# Antibody binding to a DUF4326 domain-containing protein

The target is a DUF4326 domain-containing protein: MPKVLNKKHDTIPLGEAVYIGRPTVYGNPFIIGQHGDRDEVIRKYAEYLIQNPDLMKQVRSELRGKDLVCWCAPEPCHGDVLLYYANFEEY

The starting antibody Fv, numbered sequentially along each chain: VH: EVQLVQSGAEVKKPGSSVKVSCKASGYTFTDYEMHWVRQAPGQGLEWIGEIDPEEGVTNYNQKFKDRATLTVDKSTSTAYMELSSLRSEDTAVYYCARLLVPDTVTDDPIIWGQGTLVTVSS VL: DIQMTQSPSSVSASVGDRVTITCKASQGKISNPAWYQQKPGKSPKLLIYARNKRASGVPSRFSDSGSGTDFTLTISSLQPEDFATYFCQQFRTLPFTFGGGTKVEIK

Every structure and binding effect described here is computed, and none is measured.

## The CDR loops and their target neighbours

The first design carries VH Glu33Trp, in CDR-H1, and predicted binding is essentially unchanged. The glutamate lies against target Lys7 and Trp71 and forms a salt bridge with the lysine. Tryptophan keeps both neighbours but cannot pair with the charge. Elsewhere, the VH Val101 backbone gains a hydrogen bond to target Trp71, while VL contacts with target Gln58 and Gly15 lapse. This salt bridge seems dispensable, perhaps because VH Glu50 also pairs with target Lys7. The starting Fv remains the incumbent, the best design so far.

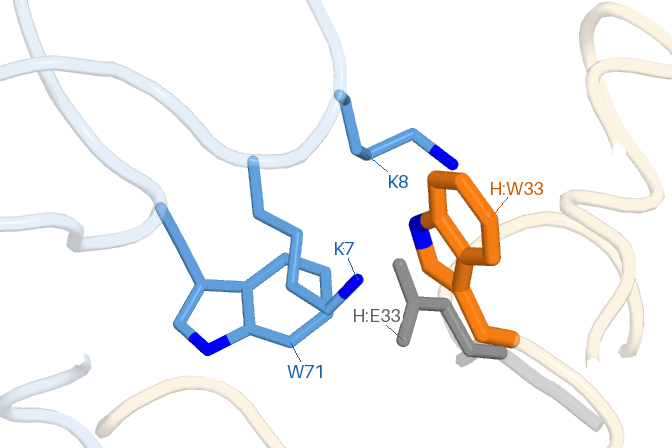
VH Glu33Trp beside target Lys7, Lys8 and Trp71, with the old side chain gray, the new one orange and target residues blue. Throughout, dashed lines are the polar contacts of just the one model drawn; the text goes by what most predictions agree on, which may be fewer bonds.

With VL Arg51Tyr, in CDR-L2, the design ranks worse. Arginine rests on target Val25 and hydrogen-bonds to the helix residue Gln58, whereas tyrosine finds no lasting partner. VL Asn32 also loses its bond to target Gln58, and VL Lys29 leaves target Ser61. The cost may come from this wider loosening along the helix.

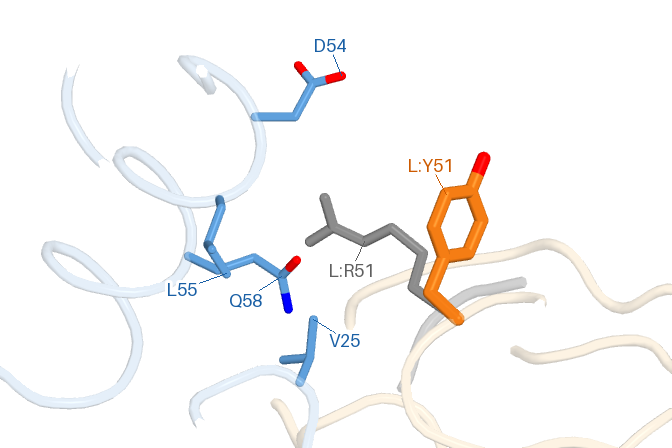
VL Arg51Tyr with target Val25, Asp54, Leu55 and Gln58.

VL Leu94Ile, in CDR-L3, has a neutral predicted effect. Either isomer meets target Leu14, suggesting that this hydrophobic contact tolerates different branching. VL Thr93 loses touch with target Gly15, and the VH Val101 backbone gains a bond to target Trp71. The edit is not kept.

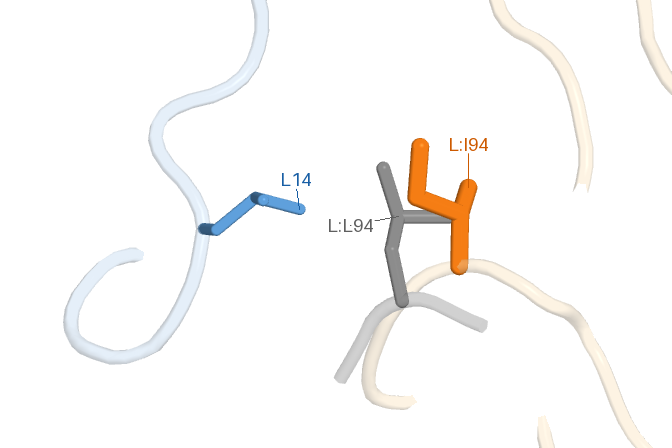
VL Leu94Ile next to target Leu14.

The predicted effect of VH Leu99Trp, at the start of CDR-H3, is negative. Leucine only grazes target Pro23, and the larger indole makes fuller contact. However, VH Glu33 and Leu100 no longer lie against target Lys7, and the VH Thr30 backbone loses its hydrogen bond to target Lys8. The added bulk appears to buy a local contact at its neighbours' expense.

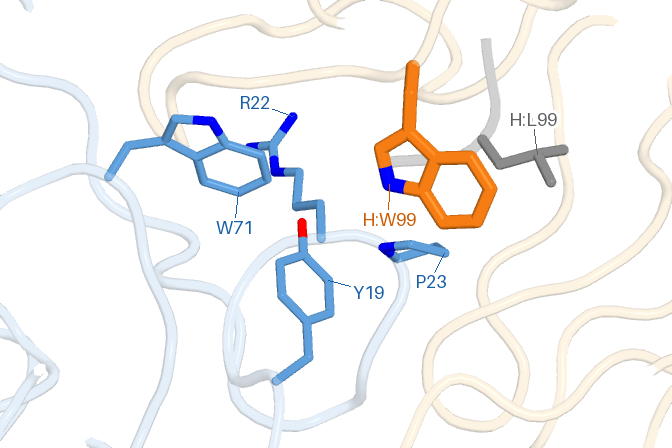
VH Leu99Trp among target Tyr19, Arg22, Pro23 and Trp71.

One residue along, VH Leu100Tyr greatly reduces predicted binding. Leucine nestles among target Lys7, Tyr19 and Trp71, where aromatic rings and the lysine's hydrocarbon stem suit an aliphatic group. With tyrosine, the complex cannot be modelled reliably, so its new contacts are unknown. A plausible inference is that the long, rigid ring does not fit.

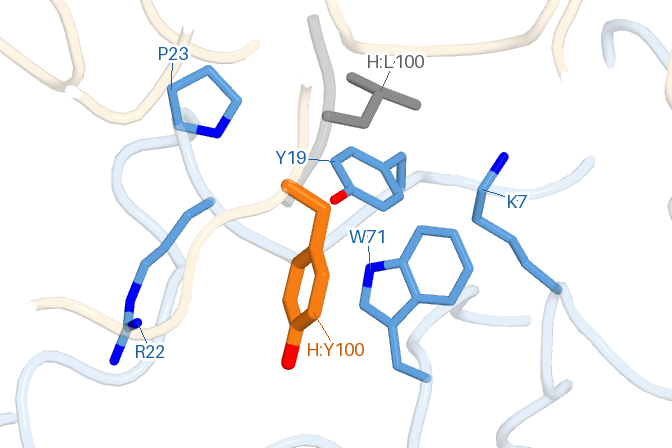
VH Leu100Tyr with target Lys7, Tyr19, Arg22, Pro23 and Trp71.

A design with VH Asn59His, in CDR-H2, ranks about level with the incumbent. Asparagine just brushes target Lys7, and histidine only skims target Lys7 and Ile12. Neither seems engaged enough to matter, and asparagine stays.

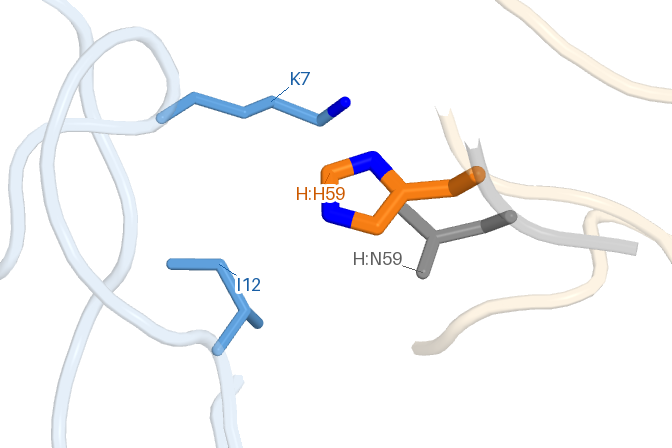
VH Asn59His near target Lys7 and Ile12.

Predicted binding is reduced by VH Pro102Met, in CDR-H3. Both residues lie against target Trp71, but with methionine, VL Lys29 and Asn32 lose their respective contacts with target Ser61 and Gln58. Proline restricts the backbone, so it may hold a loop shape that a flexible side chain cannot.

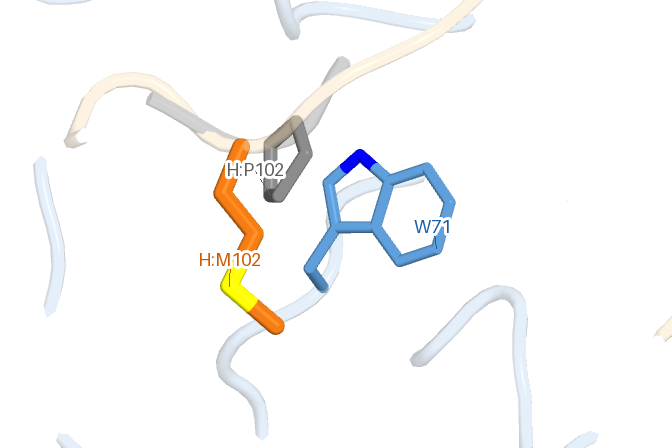
VH Pro102Met beside target Trp71.

## CDR-L3 and the middle of CDR-H3

VL Thr93Val, in CDR-L3, ranks better than the starting Fv. Threonine touches target Gly15; valine keeps that contact and adds target Val18, although VL Lys29 parts from target Ser61. Exchanging a hydroxyl for a methyl preserves the branched shape and probably suits the nonpolar neighbour. This design becomes the incumbent.

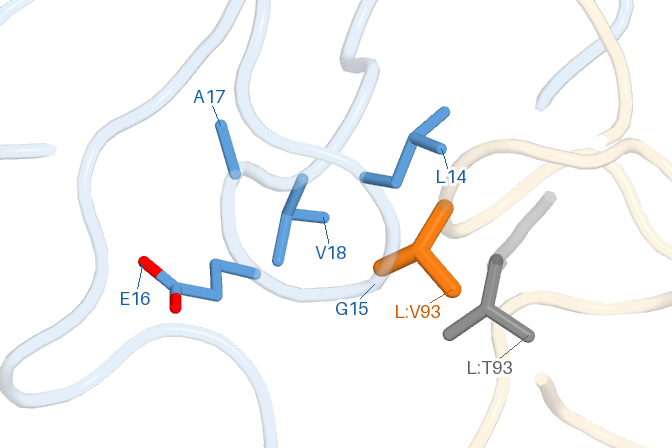
VL Thr93Val along the target loop from Leu14 to Val18.

On that background, VH Val105Phe in CDR-H3 has a negative predicted effect. Both residues hydrogen-bond to target Arg22 through their backbone, and the ring adds no contact. The contacts do not explain the decline, though a large hydrophobic group with nothing to cover may be a liability.

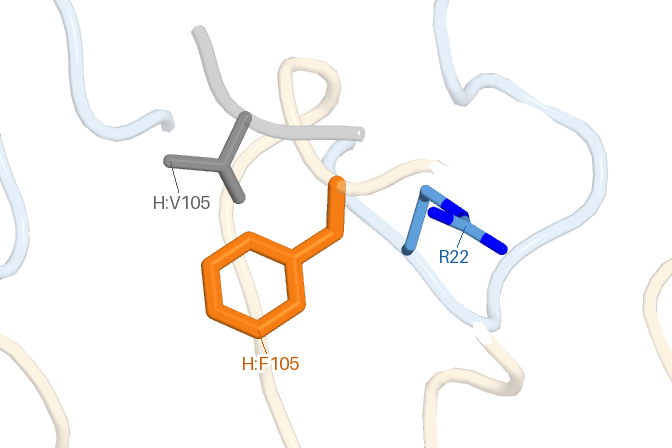
VH Val105Phe near target Arg22.

The design carrying VH Pro102Phe ranks far worse. In the incumbent, proline lies on target Trp71 and its backbone hydrogen-bonds to target Arg22. Phenylalanine holds neither. VH Leu100 also comes away from target Lys7 and Trp71, and VH Thr30 loses its bond to target Lys8, although VH Asp52 settles against that lysine. Together with the methionine result, this suggests that the compact proline ring positions the surrounding loop.

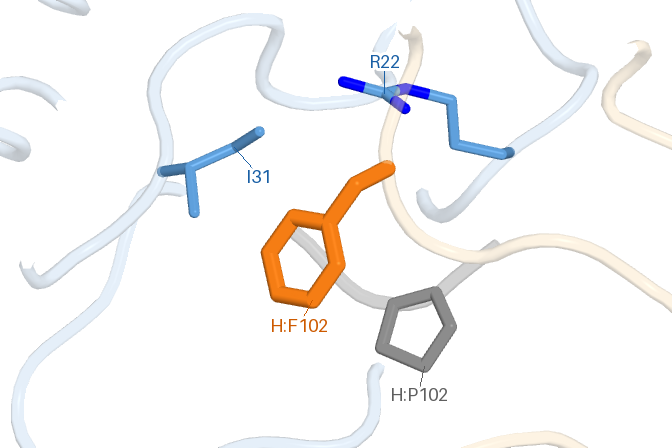
VH Pro102Phe with target Arg22 and Ile31, the old binder superimposed on the new pose.

With VH Val105Lys, predicted binding is improved. The backbone bond to target Arg22 persists, and lysine forms no salt bridge with the target. The gains lie elsewhere: VH Asp103 now rests against target Trp71 and hydrogen-bonds to its backbone, and VL Lys29 returns to target Ser61. A flexible, easily hydrated side chain may favor a loop conformation that valine and phenylalanine do not. The edit joins VL Thr93Val in the incumbent.

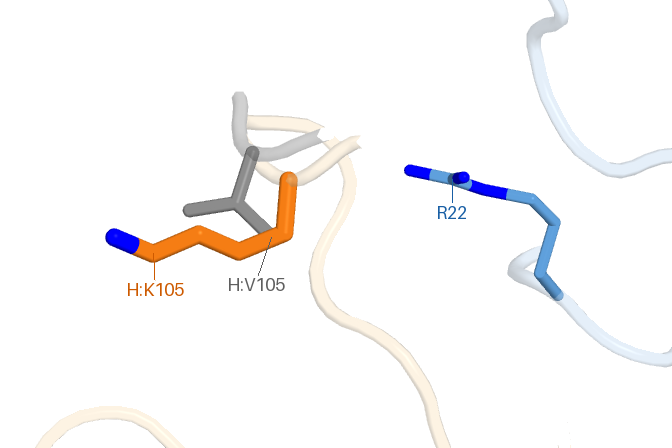
VH Val105Lys near target Arg22.

Back in CDR-L3, the predicted effect of VL Arg92His is positive. Arginine contacts target Val18, shares a main-chain hydrogen bond with target Tyr19 and bonds to the backbone of target Glu62, but it also puts a positive charge near target Lys66. Histidine, shorter and mostly neutral, keeps the Val18 and Tyr19 interactions without that clash of charges. Relief of repulsion plausibly outweighs losing both the bond to target Glu62 and the contact between VL Lys29 and target Ser61. The incumbent takes on this edit too.

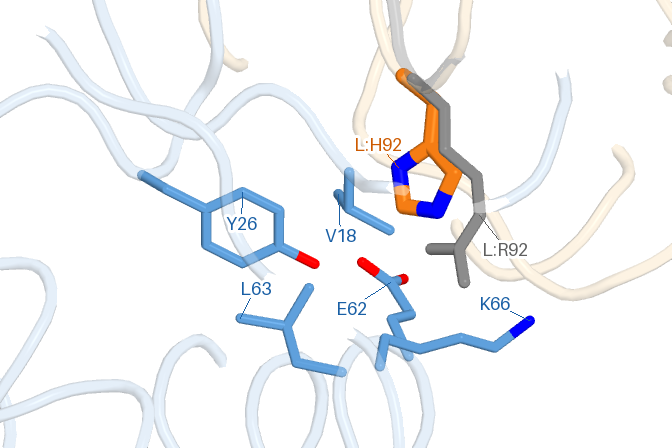
VL Arg92His with target Val18, Tyr26, Glu62, Leu63 and Lys66.

## CDR-H3 and CDR-L2 around target Pro23

VH Pro109Leu, late in CDR-H3, leaves predicted binding much the same. Proline sits against target Pro23, while leucine makes no persistent contact. The loss may be tolerable because VL Tyr49 and Phe91 also cover that target residue. The incumbent keeps its proline.

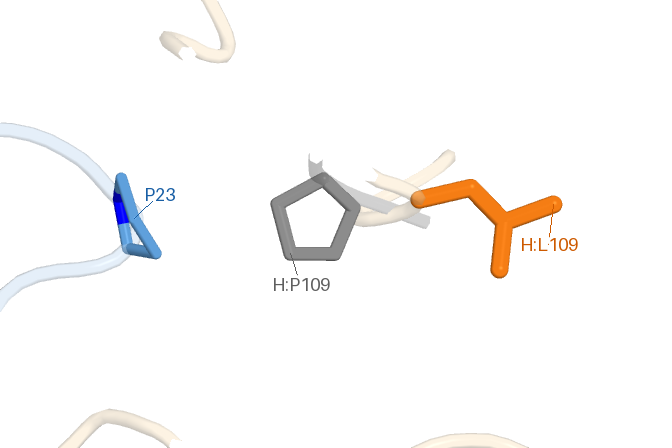
VH Pro109Leu beside target Pro23.

VH Leu100Arg has a strongly negative predicted effect. Arginine still reaches target Tyr19 and Trp71 but gives up target Lys7. VH Val101 loses both its packing and its main-chain bond with target Arg22, and VH Pro102 leaves target Trp71. New contacts from VH Asp52 to target Lys8 and from VL Ser31 to target Glu62 do not compensate. A long cation is probably ill suited to a leucine-sized site bordered by positive residues.

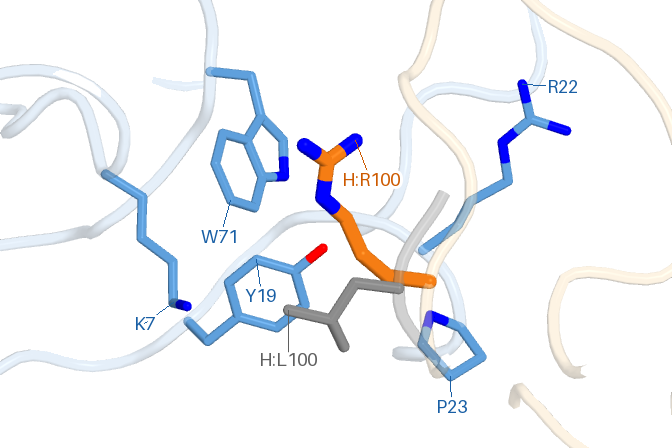
VH Leu100Arg among target Lys7, Tyr19, Arg22, Pro23 and Trp71.

At the same position, VH Leu100Pro ranks far worse than the incumbent. Proline touches target Arg22 in place of leucine's partners, VH Val101 shifts from target Arg22 to Trp71, and VH Glu33 stops lying against target Lys7. VH Asp52 and VL Ser31 gain the same contacts as in the arginine design. Proline likely lacks the reach to fill the site and bends the loop as well.

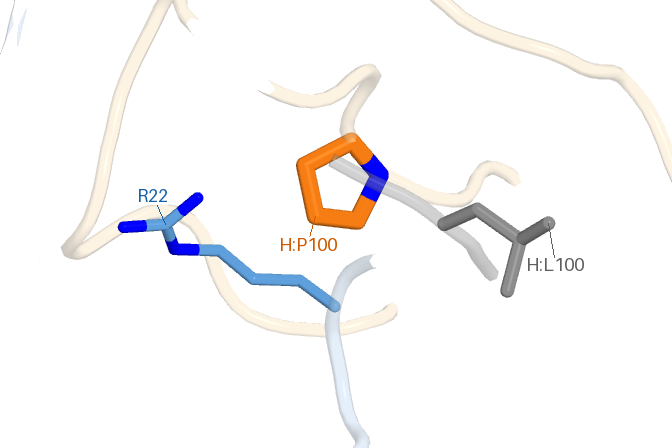
VH Leu100Pro with target Arg22, the old binder superimposed on the new pose.

VL Arg51Tyr, now made on the current incumbent, leaves predicted binding about unchanged. Arginine's hydrogen bond to target Gln58 again disappears, and its contact with target Val25 dwindles to a graze. This time no other contacts are lost, which may explain the milder result: the same edit can behave differently on different backgrounds. Arginine stays.

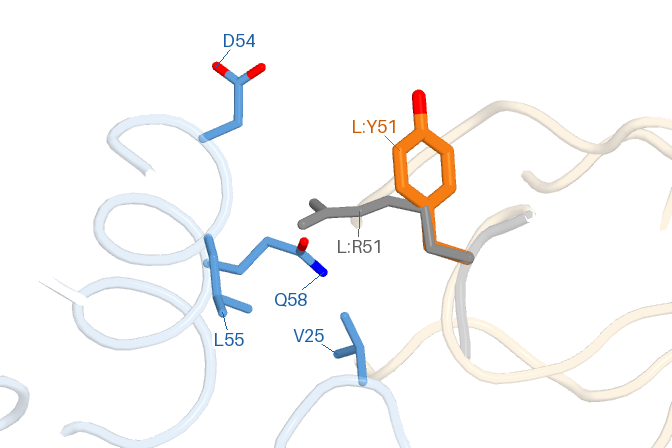
VL Arg51Tyr with target Val25, Asp54, Leu55 and Gln58.

The predicted effect of VH Thr106Val, in CDR-H3, is neutral. Threonine leans on target Ile31, whereas valine makes only glancing contact with target Arg22, Ile31 and Gln34. Exchanging hydroxyl for methyl apparently finds no extra nonpolar surface to cover here, and the edit is not adopted.

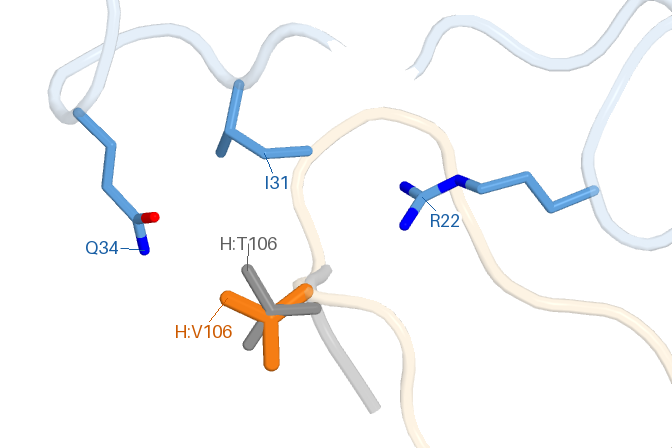
VH Thr106Val near target Arg22, Ile31 and Gln34.

## The interface as a whole

The best design combines VL Thr93Val, VH Val105Lys and VL Arg92His. It ranks far better than the starting Fv, and its interface is predicted with confidence.

Its sequence is: VH: EVQLVQSGAEVKKPGSSVKVSCKASGYTFTDYEMHWVRQAPGQGLEWIGEIDPEEGVTNYNQKFKDRATLTVDKSTSTAYMELSSLRSEDTAVYYCARLLVPDTKTDDPIIWGQGTLVTVSS VL: DIQMTQSPSSVSASVGDRVTITCKASQGKISNPAWYQQKPGKSPKLLIYARNKRASGVPSRFSDSGSGTDFTLTISSLQPEDFATYFCQQFHVLPFTFGGGTKVEIK

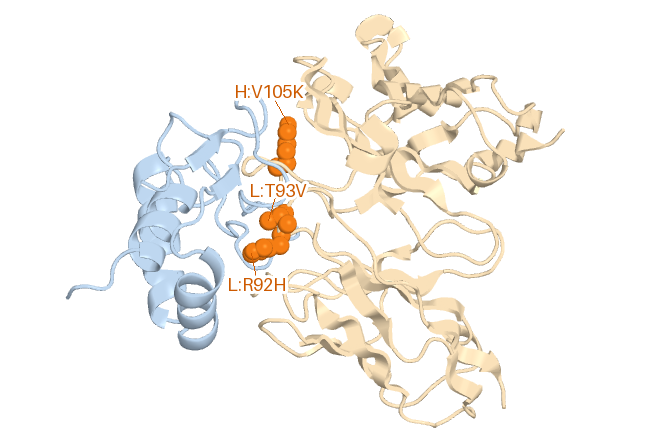
The final complex, with the target pale blue, the binder pale orange and the side chains that differ from the start as orange spheres.

The predictions favor a CDR-H3 that keeps VH Leu100 among target Lys7, Tyr19 and Trp71, holds VH Pro102 against that tryptophan, and offers backbone hydrogen bonds to target Arg22. Around it, acidic VH Glu33, Glu50, Asp52 and Glu54 pair with target Lys7 and Lys8, and aromatic VL Tyr49 and Phe91 cover target Pro23. Of these surrounding residues only VH Glu33 is varied, and it tolerates tryptophan.

Predicted binding benefits from a small nonpolar residue at VL 93 beside target Val18, a mostly neutral histidine at VL 92 near target Lys66, and lysine over valine or phenylalanine at VH 105. Arginine is the safer choice at VL 51, depending on background, while VH 59, 106 and 109 and VL 94 accept the edits tried without gain. The predictions argue against extra bulk at VH 99, against methionine or phenylalanine at VH 102, and most consistently against an aromatic, positively charged or backbone-constraining replacement for VH Leu100.